The target was a fungal phosphorelay intermediate protein, of the kind that passes a phosphoryl group between signalling partners. Its site was a mostly helical surface on which methionine, leucine and aromatic side chains lay among polar groups, beside a short acidic loop.

Target sequence: MTTLESLPEDVIDIEVFGQLLEMDEEDEREFSQSLVWNYFEQAESTFASMDTALAEKNLQELSTLGHFLKGSSAAVGVIKVRDSCEAMQHYGKQFDADADSPIDEETALSKLTQRLSSVKEEYREAEKVLRTFFGA

The binder was a nanobody of 113 residues, with this starting sequence: DVQLQASGGGSVQAGGSLRLSCVASQNIFDFMALGWYRQVPGSQRERVALIVYLLTSYAGSVEGRFTISRDNAKNSIYLQMNNLKPEDSAVYYCRAFSGRSYWGQGTQVTVSS

The two are predicted to dock like this:
């Protein structure tokens, strides 16, 4: 049985994820696991929608999708995906939050292309960790 | 201190529908999790549905028939209950969680065959 404290703290926010686990009544993790699997479904569907929006150069939709997955990632405690989705939300609004400056459409699309590739890798890292935690 | 007021219970024939509401005294966006539980006298409180942001989870006995939702503007959570069965009869409690639990006083649901 994988313990909460054994989870990599740079991938999973232990405080947030631990609070999610507190909703289970026993050592059975039925509700917490169900919520995490729902997150996996939402994340993968969202990445597919982001691919489509990027191909259509639809910055507004990319911002909306980034905002949506940022919230779900924060709710589970998936740190890297949360942070990448926040950056993508701002790129879709033609803003680079790290540089604290506006960017043009071409730059925004370039940053979104790059970030979408890396967030999928960050997601697969978190997915593997969480599946191992639940013993799936 | 957080106050939760559950309502919408009542009596209905099997196959019918009810919609439960729970109004919070403060912004429900501030809670990590919101949910509905139910209890039959002499039994432990049973988890029915849970919502964490936009993620949902349901007890197997109600999946496909019940839907939890939230309306942050109205500080409310809802439980839409369709195709009700006599075994769904219970007192239904809403719960808000953020480090500790806050419970509503409950609303009675009675399903007659």
């Amino acid at each position: 049985m994988t313990t909460l404290e054994s989870l990599p703290e740079d991938v999973i926010d232990i405080e947030v994820f631990g609070q999610l686990l507190e909703m289970d009544e026993e050592d059975e993790r039925e509700f917490s696991q169900s919520l995490v699997w729902n997150y996996f479904e939402q994340a993968e569907s969202t990445f597919a929608s982001m691919d489509t929006a990027l191909a259509e150069k639809n910055l507004q939709e990319l911002s909306t999708l980034g905002h949506f997955l940022k919230g779900s990632s924060a709710a589970v405690g998936v740190i890297k995906v949360r942070d990448s989705c926040e950056a993508m939300q701002h790129y879709g609004k033609q803003f680079d939050a790290d540089a604290d400056s506006p960017i043009d459409e071409e730059t925004a699309l370039s940053k979104l292309t790059q970030r979408l590739s890396s967030v999928k890798e960050e997601y697969r890292e978190a997915e593997k960790v969480l599946r191992t935690f639940f013993g799936a | 201190d957080v106050q939760l007021q559950a309502s919408g219970g009542g009596s209905v024939q099997a196959g019918g529908s009810l919609r439960l509401s729970c109004v919070a005294s403060q912004n429900i966006f501030d809670f990590m999790a919101l949910g509905w539980y139910r209890q039959v006298p002499g039994s432990q409180r049973e988890r029915v549905a849970l919502i964490v942001y936009l993620l949902t989870s349901y007890a197997g006995s109600v999946e496909g028939r019940f839907t939890i939702s939230r309306d942050n503007a109205k500080n409310s959570i809802y439980l839409q209950m369709n195709n009700l069965k006599p075994e769904d009869s219970a007192v239904y409690y809403c719960r808000a969680f953020s480090g500790r639990s806050y419970w509503g006083q409950g609303t009675q649901v009675t399903v007659s065959s």

Residues are numbered sequentially along each chain, not by an antibody scheme. At the start, binder residues 50 to 57, in CDR2, covered the target's F31, L35, N38, Y39 and F68. The target's M23 was surrounded by side chains from all three CDRs, and its backbone accepted a hydrogen bond from the binder's framework residue R47. All structures and binding effects described here were computed, and would have to be confirmed by experiment. Each mutant was made from, and compared with, the best design so far, called the template.

The first mutant carried L55Y, and the predicted verdict was strongly destabilizing for binding. In the template, this CDR2 leucine rested against the target's N38, Y39 and Q42. The tyrosine mutant could not be placed reliably on the target, so its contacts were unknown, though a rigid ring may have been too bulky for the space.

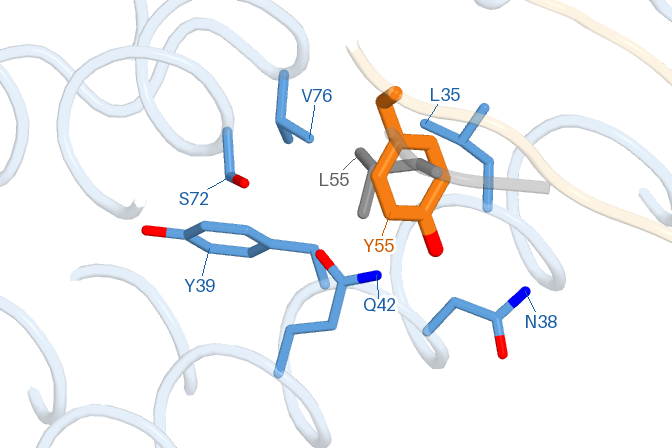
L55Y, with the old side chain in gray, the new one in orange and target residues, including N38, Y39 and Q42, in blue. Here and below, any dashes link polar atoms that lie close in one sampled model; the discussion ignores those that don't recur across predictions.

The modelled interaction between the target and the V52T + L54F + F97Y mutant suffered severely. The binder's V52 had touched target L20 and L35, its L54 had met target F68, and its F97, in CDR3, had leaned on target M23. No dependable complex emerged, and the loss could not be assigned to any one edit.

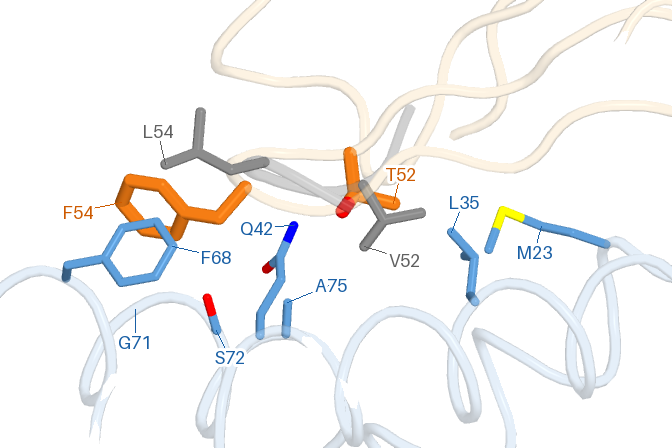
V52T and L54F near target M23, L35, Q42 and F68.

The interaction made by the M32F mutant was predicted to gain strength over the template. In CDR1, the methionine had contacted the target's Q19, L20 and M23. The phenylalanine kept only Q19 and L20, while the binder's R47 acquired a salt bridge to target E25. A flat, less flexible side chain may have settled on this helix at lower cost. This mutant became the template.

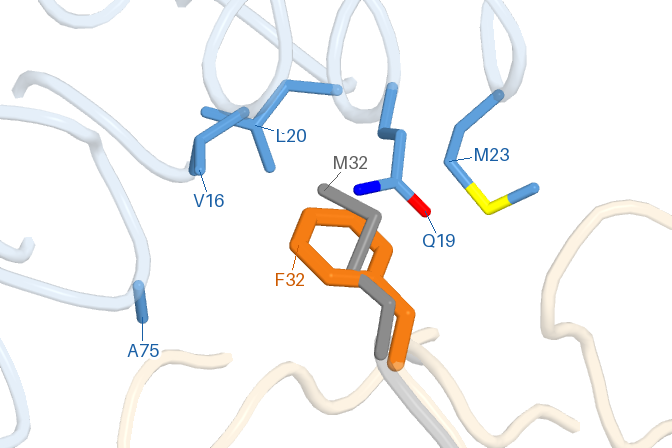
M32F beside target V16, Q19, L20 and M23.

Computed binding after L50K was worse than that of the template. The leucine had lain against the target's M23 and F31. The lysine still met F31, and added a hydrogen bond to the M23 backbone and a salt bridge to target E25. However, the binder's R47 lost those same bonds and paired with target E30 instead. The new charge seemed merely to displace an existing one, at the expense of a nonpolar contact.

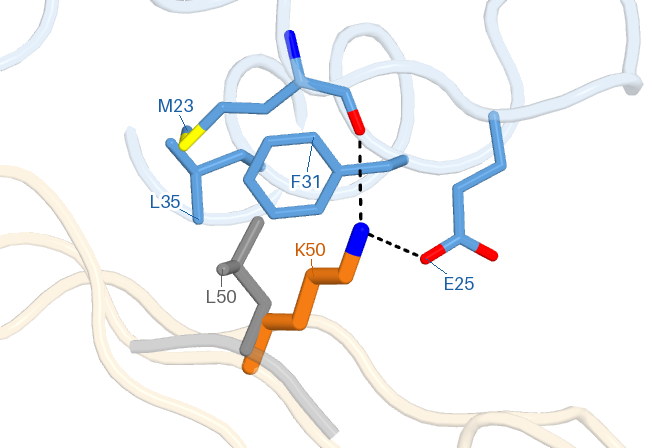
L50K among target M23, E25, F31 and L35.

Under L54I + L55S + A59N, the interface was expected to become much weaker. Binder L54 had contacted target F68 and bonded through its backbone to Q42, binder L55 had met target N38 and Y39, and binder A59 had grazed target F31. None of the replacements held a lasting contact. The nanobody shifted, and its R47, V52 and Y53 also lost contacts, so the disturbance spread well beyond the edits.

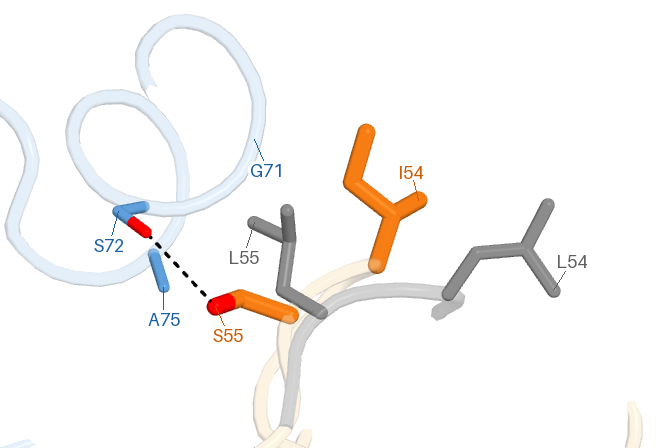
L54I and L55S near target G71, S72 and A75, with the old binder superimposed on the new pose.

Introduced into the template, L55N was a major setback for predicted binding. The leucine had lain against target N38 and Y39, whereas the asparagine mutant had no trustworthy placement. Since the two side chains are similar in size, the loss of nonpolar character was the likelier cause.

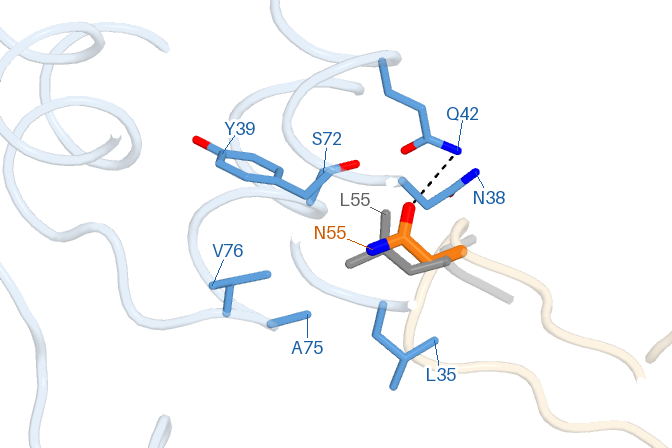
L55N amid target L35, N38, Y39 and Q42.

For the F97H mutant, the computed verdict was neutral. Like the phenylalanine, the histidine lay against the target's E22 and M23, and it added a hydrogen bond to E22. Elsewhere, binder R95 reached target M23, while binder V52 parted from target L20. These gains and losses apparently balanced, and the template kept F97.

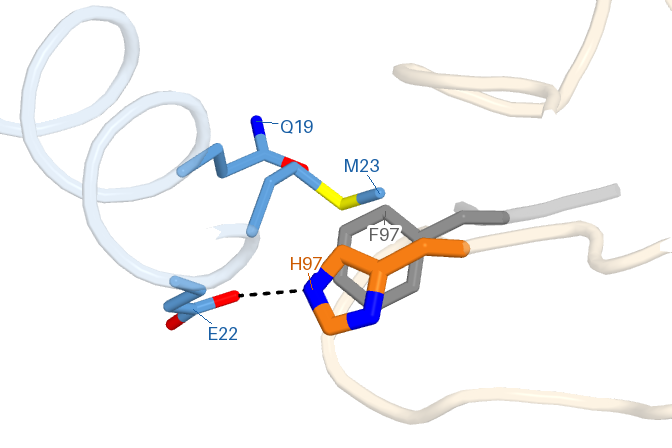
F97H beside target Q19, E22 and M23.

The predicted interaction between the target and the F32W + Y53F + A59I mutant suffered. The tryptophan added target M23 to its contacts, the phenylalanine stayed on target G71 and S72, and the isoleucine pressed more fully on target F31. Meanwhile, binder V52 lost target L20 and binder F97 lost target E22. The added bulk may have eased other residues away, but no edit was tested alone.

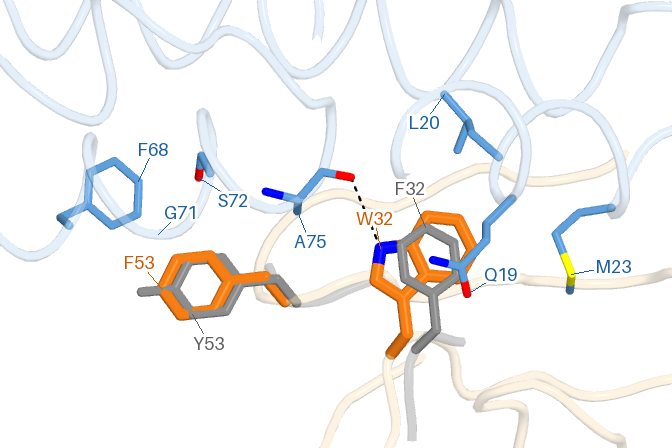
F32W and Y53F with target Q19, L20, M23, G71 and S72.

The modelled interaction made by the S57A mutant gained strength over the template. This CDR2 serine had touched the target's F31, S34 and L35, with a hydrogen bond to S34. Alanine gave up S34 and retained the two hydrophobic neighbours. The bond had probably not repaid the cost of stripping water from a hydroxyl in such surroundings. S57A joined M32F in the template.

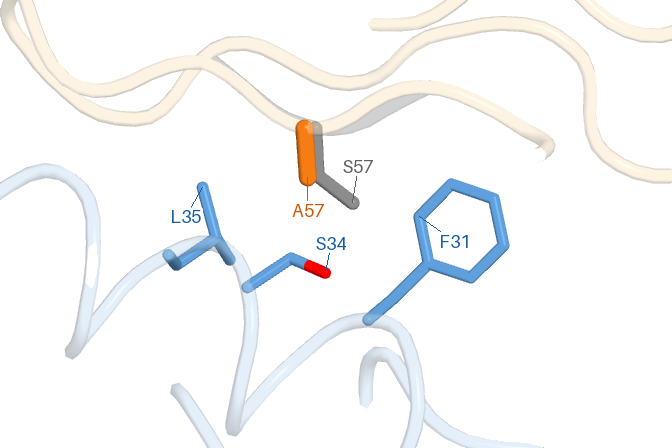
S57A against target F31, S34 and L35.

Predicted binding after L55M was on par with that of the template. Methionine preserved the contacts with target N38 and Y39 and extended to A75 and V76. Its longer reach may have been offset by the cost of ordering a more flexible chain. The template was unchanged.

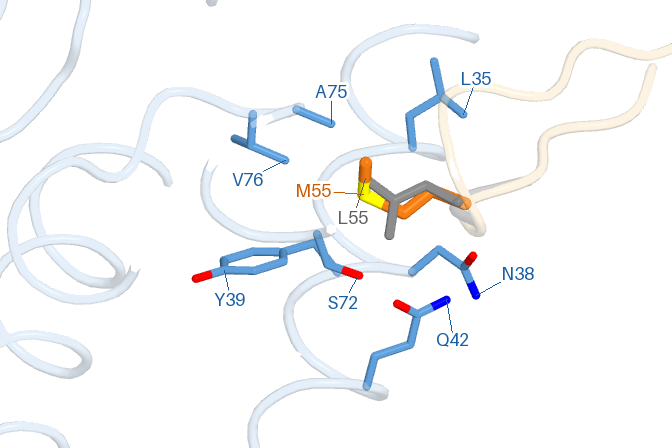
L55M with target N38, Y39, A75 and V76.

Under L54A + L55M + F97Y, the computed interface became stronger. Alanine kept both the backbone hydrogen bond to target Q42 and the contact with F68. Methionine touched target L35 and S72 as well as N38 and Y39, and tyrosine stayed against target E22 and M23. The binder's unedited Y53 now met target F68 and hydrogen-bonded to its backbone, perhaps because a smaller neighbour left it room, although this mutant could not apportion the credit. All three edits entered the template.

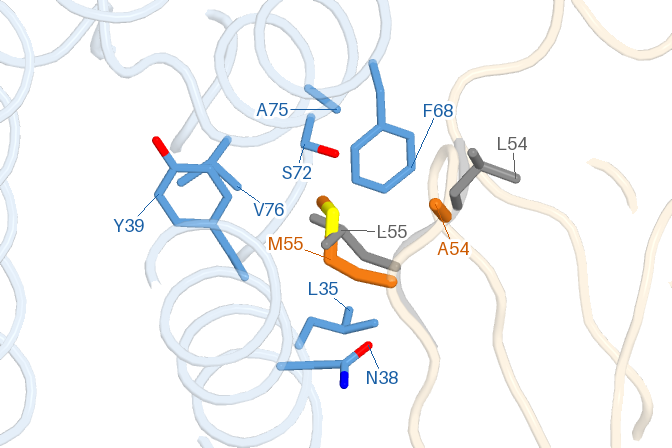
L54A and L55M near target L35, N38, Y39, F68 and S72.

The L34M mutant was predicted to be neutral for binding. Neither leucine nor methionine at this CDR1 position made a persistent contact with the target, as suited a conservative exchange outside the interface. The edit was not retained.

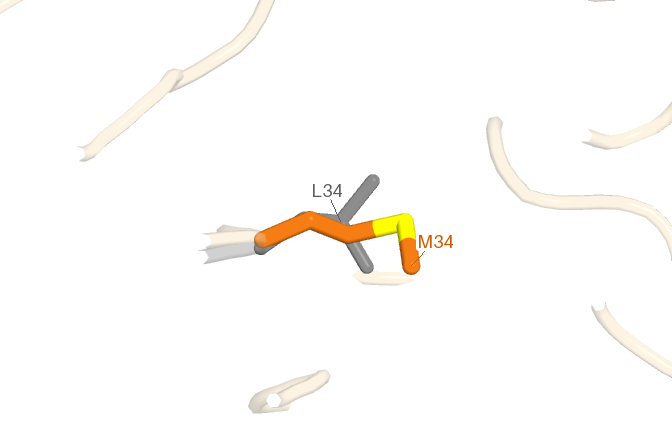
L34M in the binder, with no target residue near enough to be drawn.

The modelled interaction between the target and the M55L mutant was essentially unaffected. The restored leucine held target N38 and Y39 but let go of L35 and S72. The two side chains again appeared interchangeable, which suggested that the preceding gain had come from L54A, F97Y or both. The template kept M55.

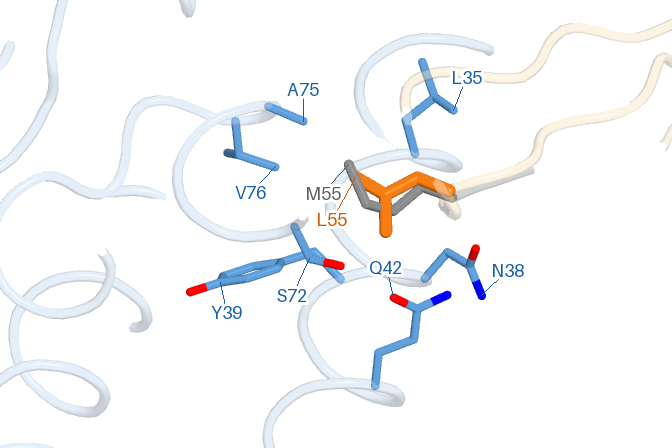
M55L among target L35, N38, Y39 and S72.

The interaction made by the A57N mutant was computed to lose strength against the template. Alanine had by now been touching target F31, S34 and L35, and asparagine kept F31 and hydrogen-bonded to S34 but lost L35. Binder R47 traded target E25 for E30 and lost its bond to the M23 backbone. New contacts by the binder's F32 and Y97 evidently did not compensate. As with serine, a polar group bonded to target S34 seemed to be worth less than a simple methyl group.

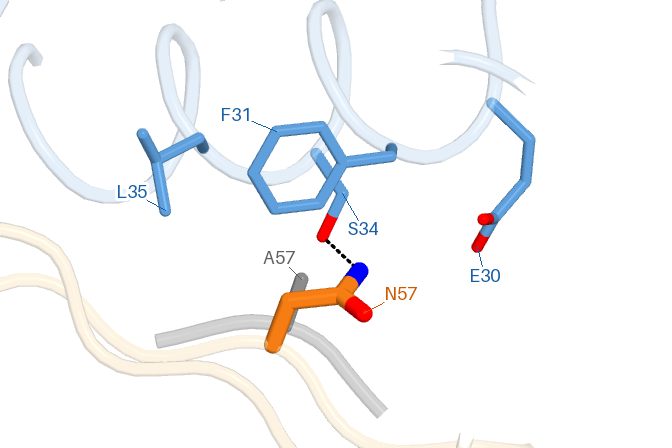
A57N beside target E30, F31, S34 and L35.

Predicted binding after F32P + A33V + L50I was worse than that of the template. Valine kept the contact with target M23, and isoleucine those with M23 and F31. Proline, however, only brushed target Q19, where phenylalanine had covered Q19 and L20. That was the most visible loss, though the two branched replacements could also have contributed.

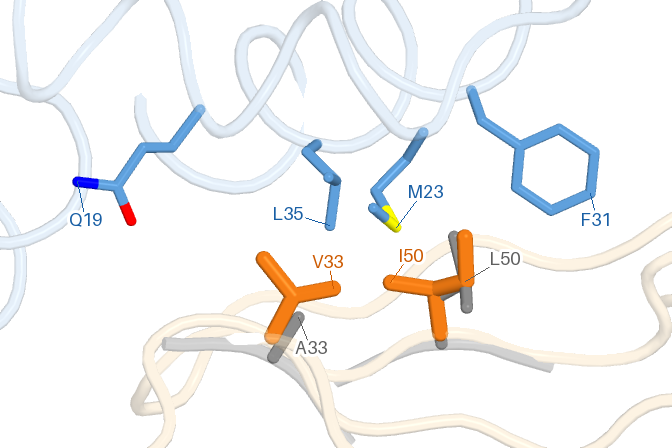
A33V and L50I near target Q19, M23, F31 and L35.

Under M55Q, the modelled interface became weaker. Glutamine matched the methionine's contacts with target L35, N38, Y39 and S72 and added hydrogen bonds to Q42 and S72, while binder Y53 reached target A75. The contacts alone therefore did not explain the result. Burying an amide plausibly cost more than its bonds returned, in keeping with the outcome for asparagine here.

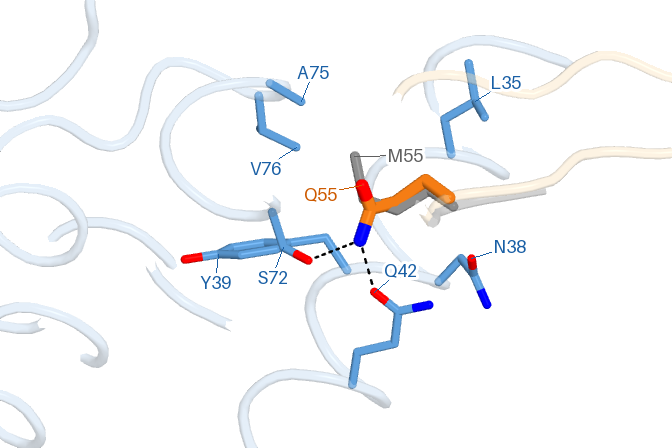
M55Q amid target L35, N38, Y39, Q42 and S72.

Introduced into CDR3, G99P was a neutral change for predicted binding. Glycine and proline alike only skimmed the target's Q19, so stiffening the backbone at this edge of the interface seemed to matter little. The edit was not kept.

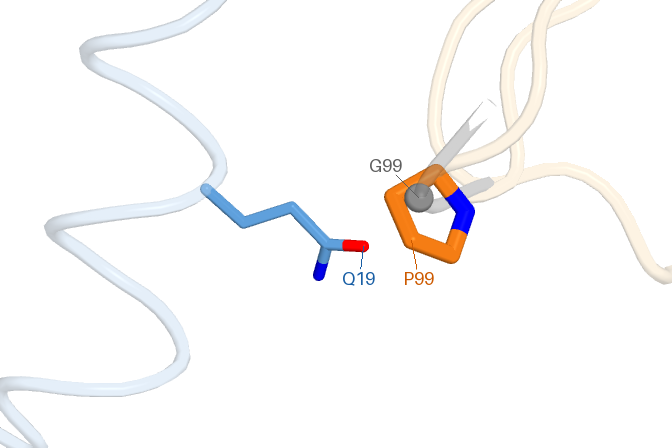
G99P near target Q19.

The best design overall was the template carrying M32F + L54A + L55M + S57A + F97Y. It was predicted to bind far better than the starting nanobody, and its interface was modelled with confidence.

Final sequence: DVQLQASGGGSVQAGGSLRLSCVASQNIFDFFALGWYRQVPGSQRERVALIVYAMTAYAGSVEGRFTISRDNAKNSIYLQMNNLKPEDSAVYYCRAYSGRSYWGQGTQVTVSS

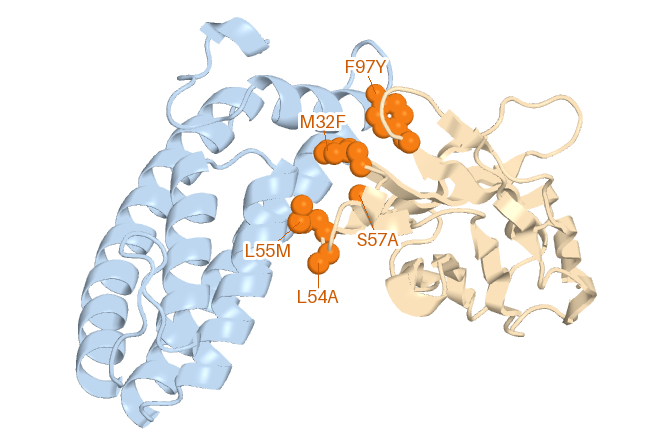
The whole final complex, with the target in pale blue, the binder in pale orange and the side chains that differ from the start as orange spheres.

Taken together, the predictions favored a binder whose CDR2 laid nonpolar side chains of modest size along the target's helices. Binder position 55 did best with leucine or methionine against target N38 and Y39, and position 57 with alanine against target F31 and L35. The binder's L50 and V52 completed this patch, while the backbone at positions 54 and 56 supplied hydrogen bonds to target Q42 and N38. Alanine at binder position 54, next to Y53, suited the surface around target F68, although it was only tested together with other edits.

Outside CDR2, the predictions favored phenylalanine at binder position 32, over target Q19 and L20, and accepted several aromatic rings at position 97, beside target E22 and M23. The best design also left binder R47 free to engage the target's M23 backbone and E25. The predictions counted against tyrosine or an amide at binder position 55, the polar side chains tried at 57, and a lysine at 50 that competed with R47. On this surface, added side-chain hydrogen bonds were repeatedly predicted to be a poor substitute for well-fitted nonpolar contact.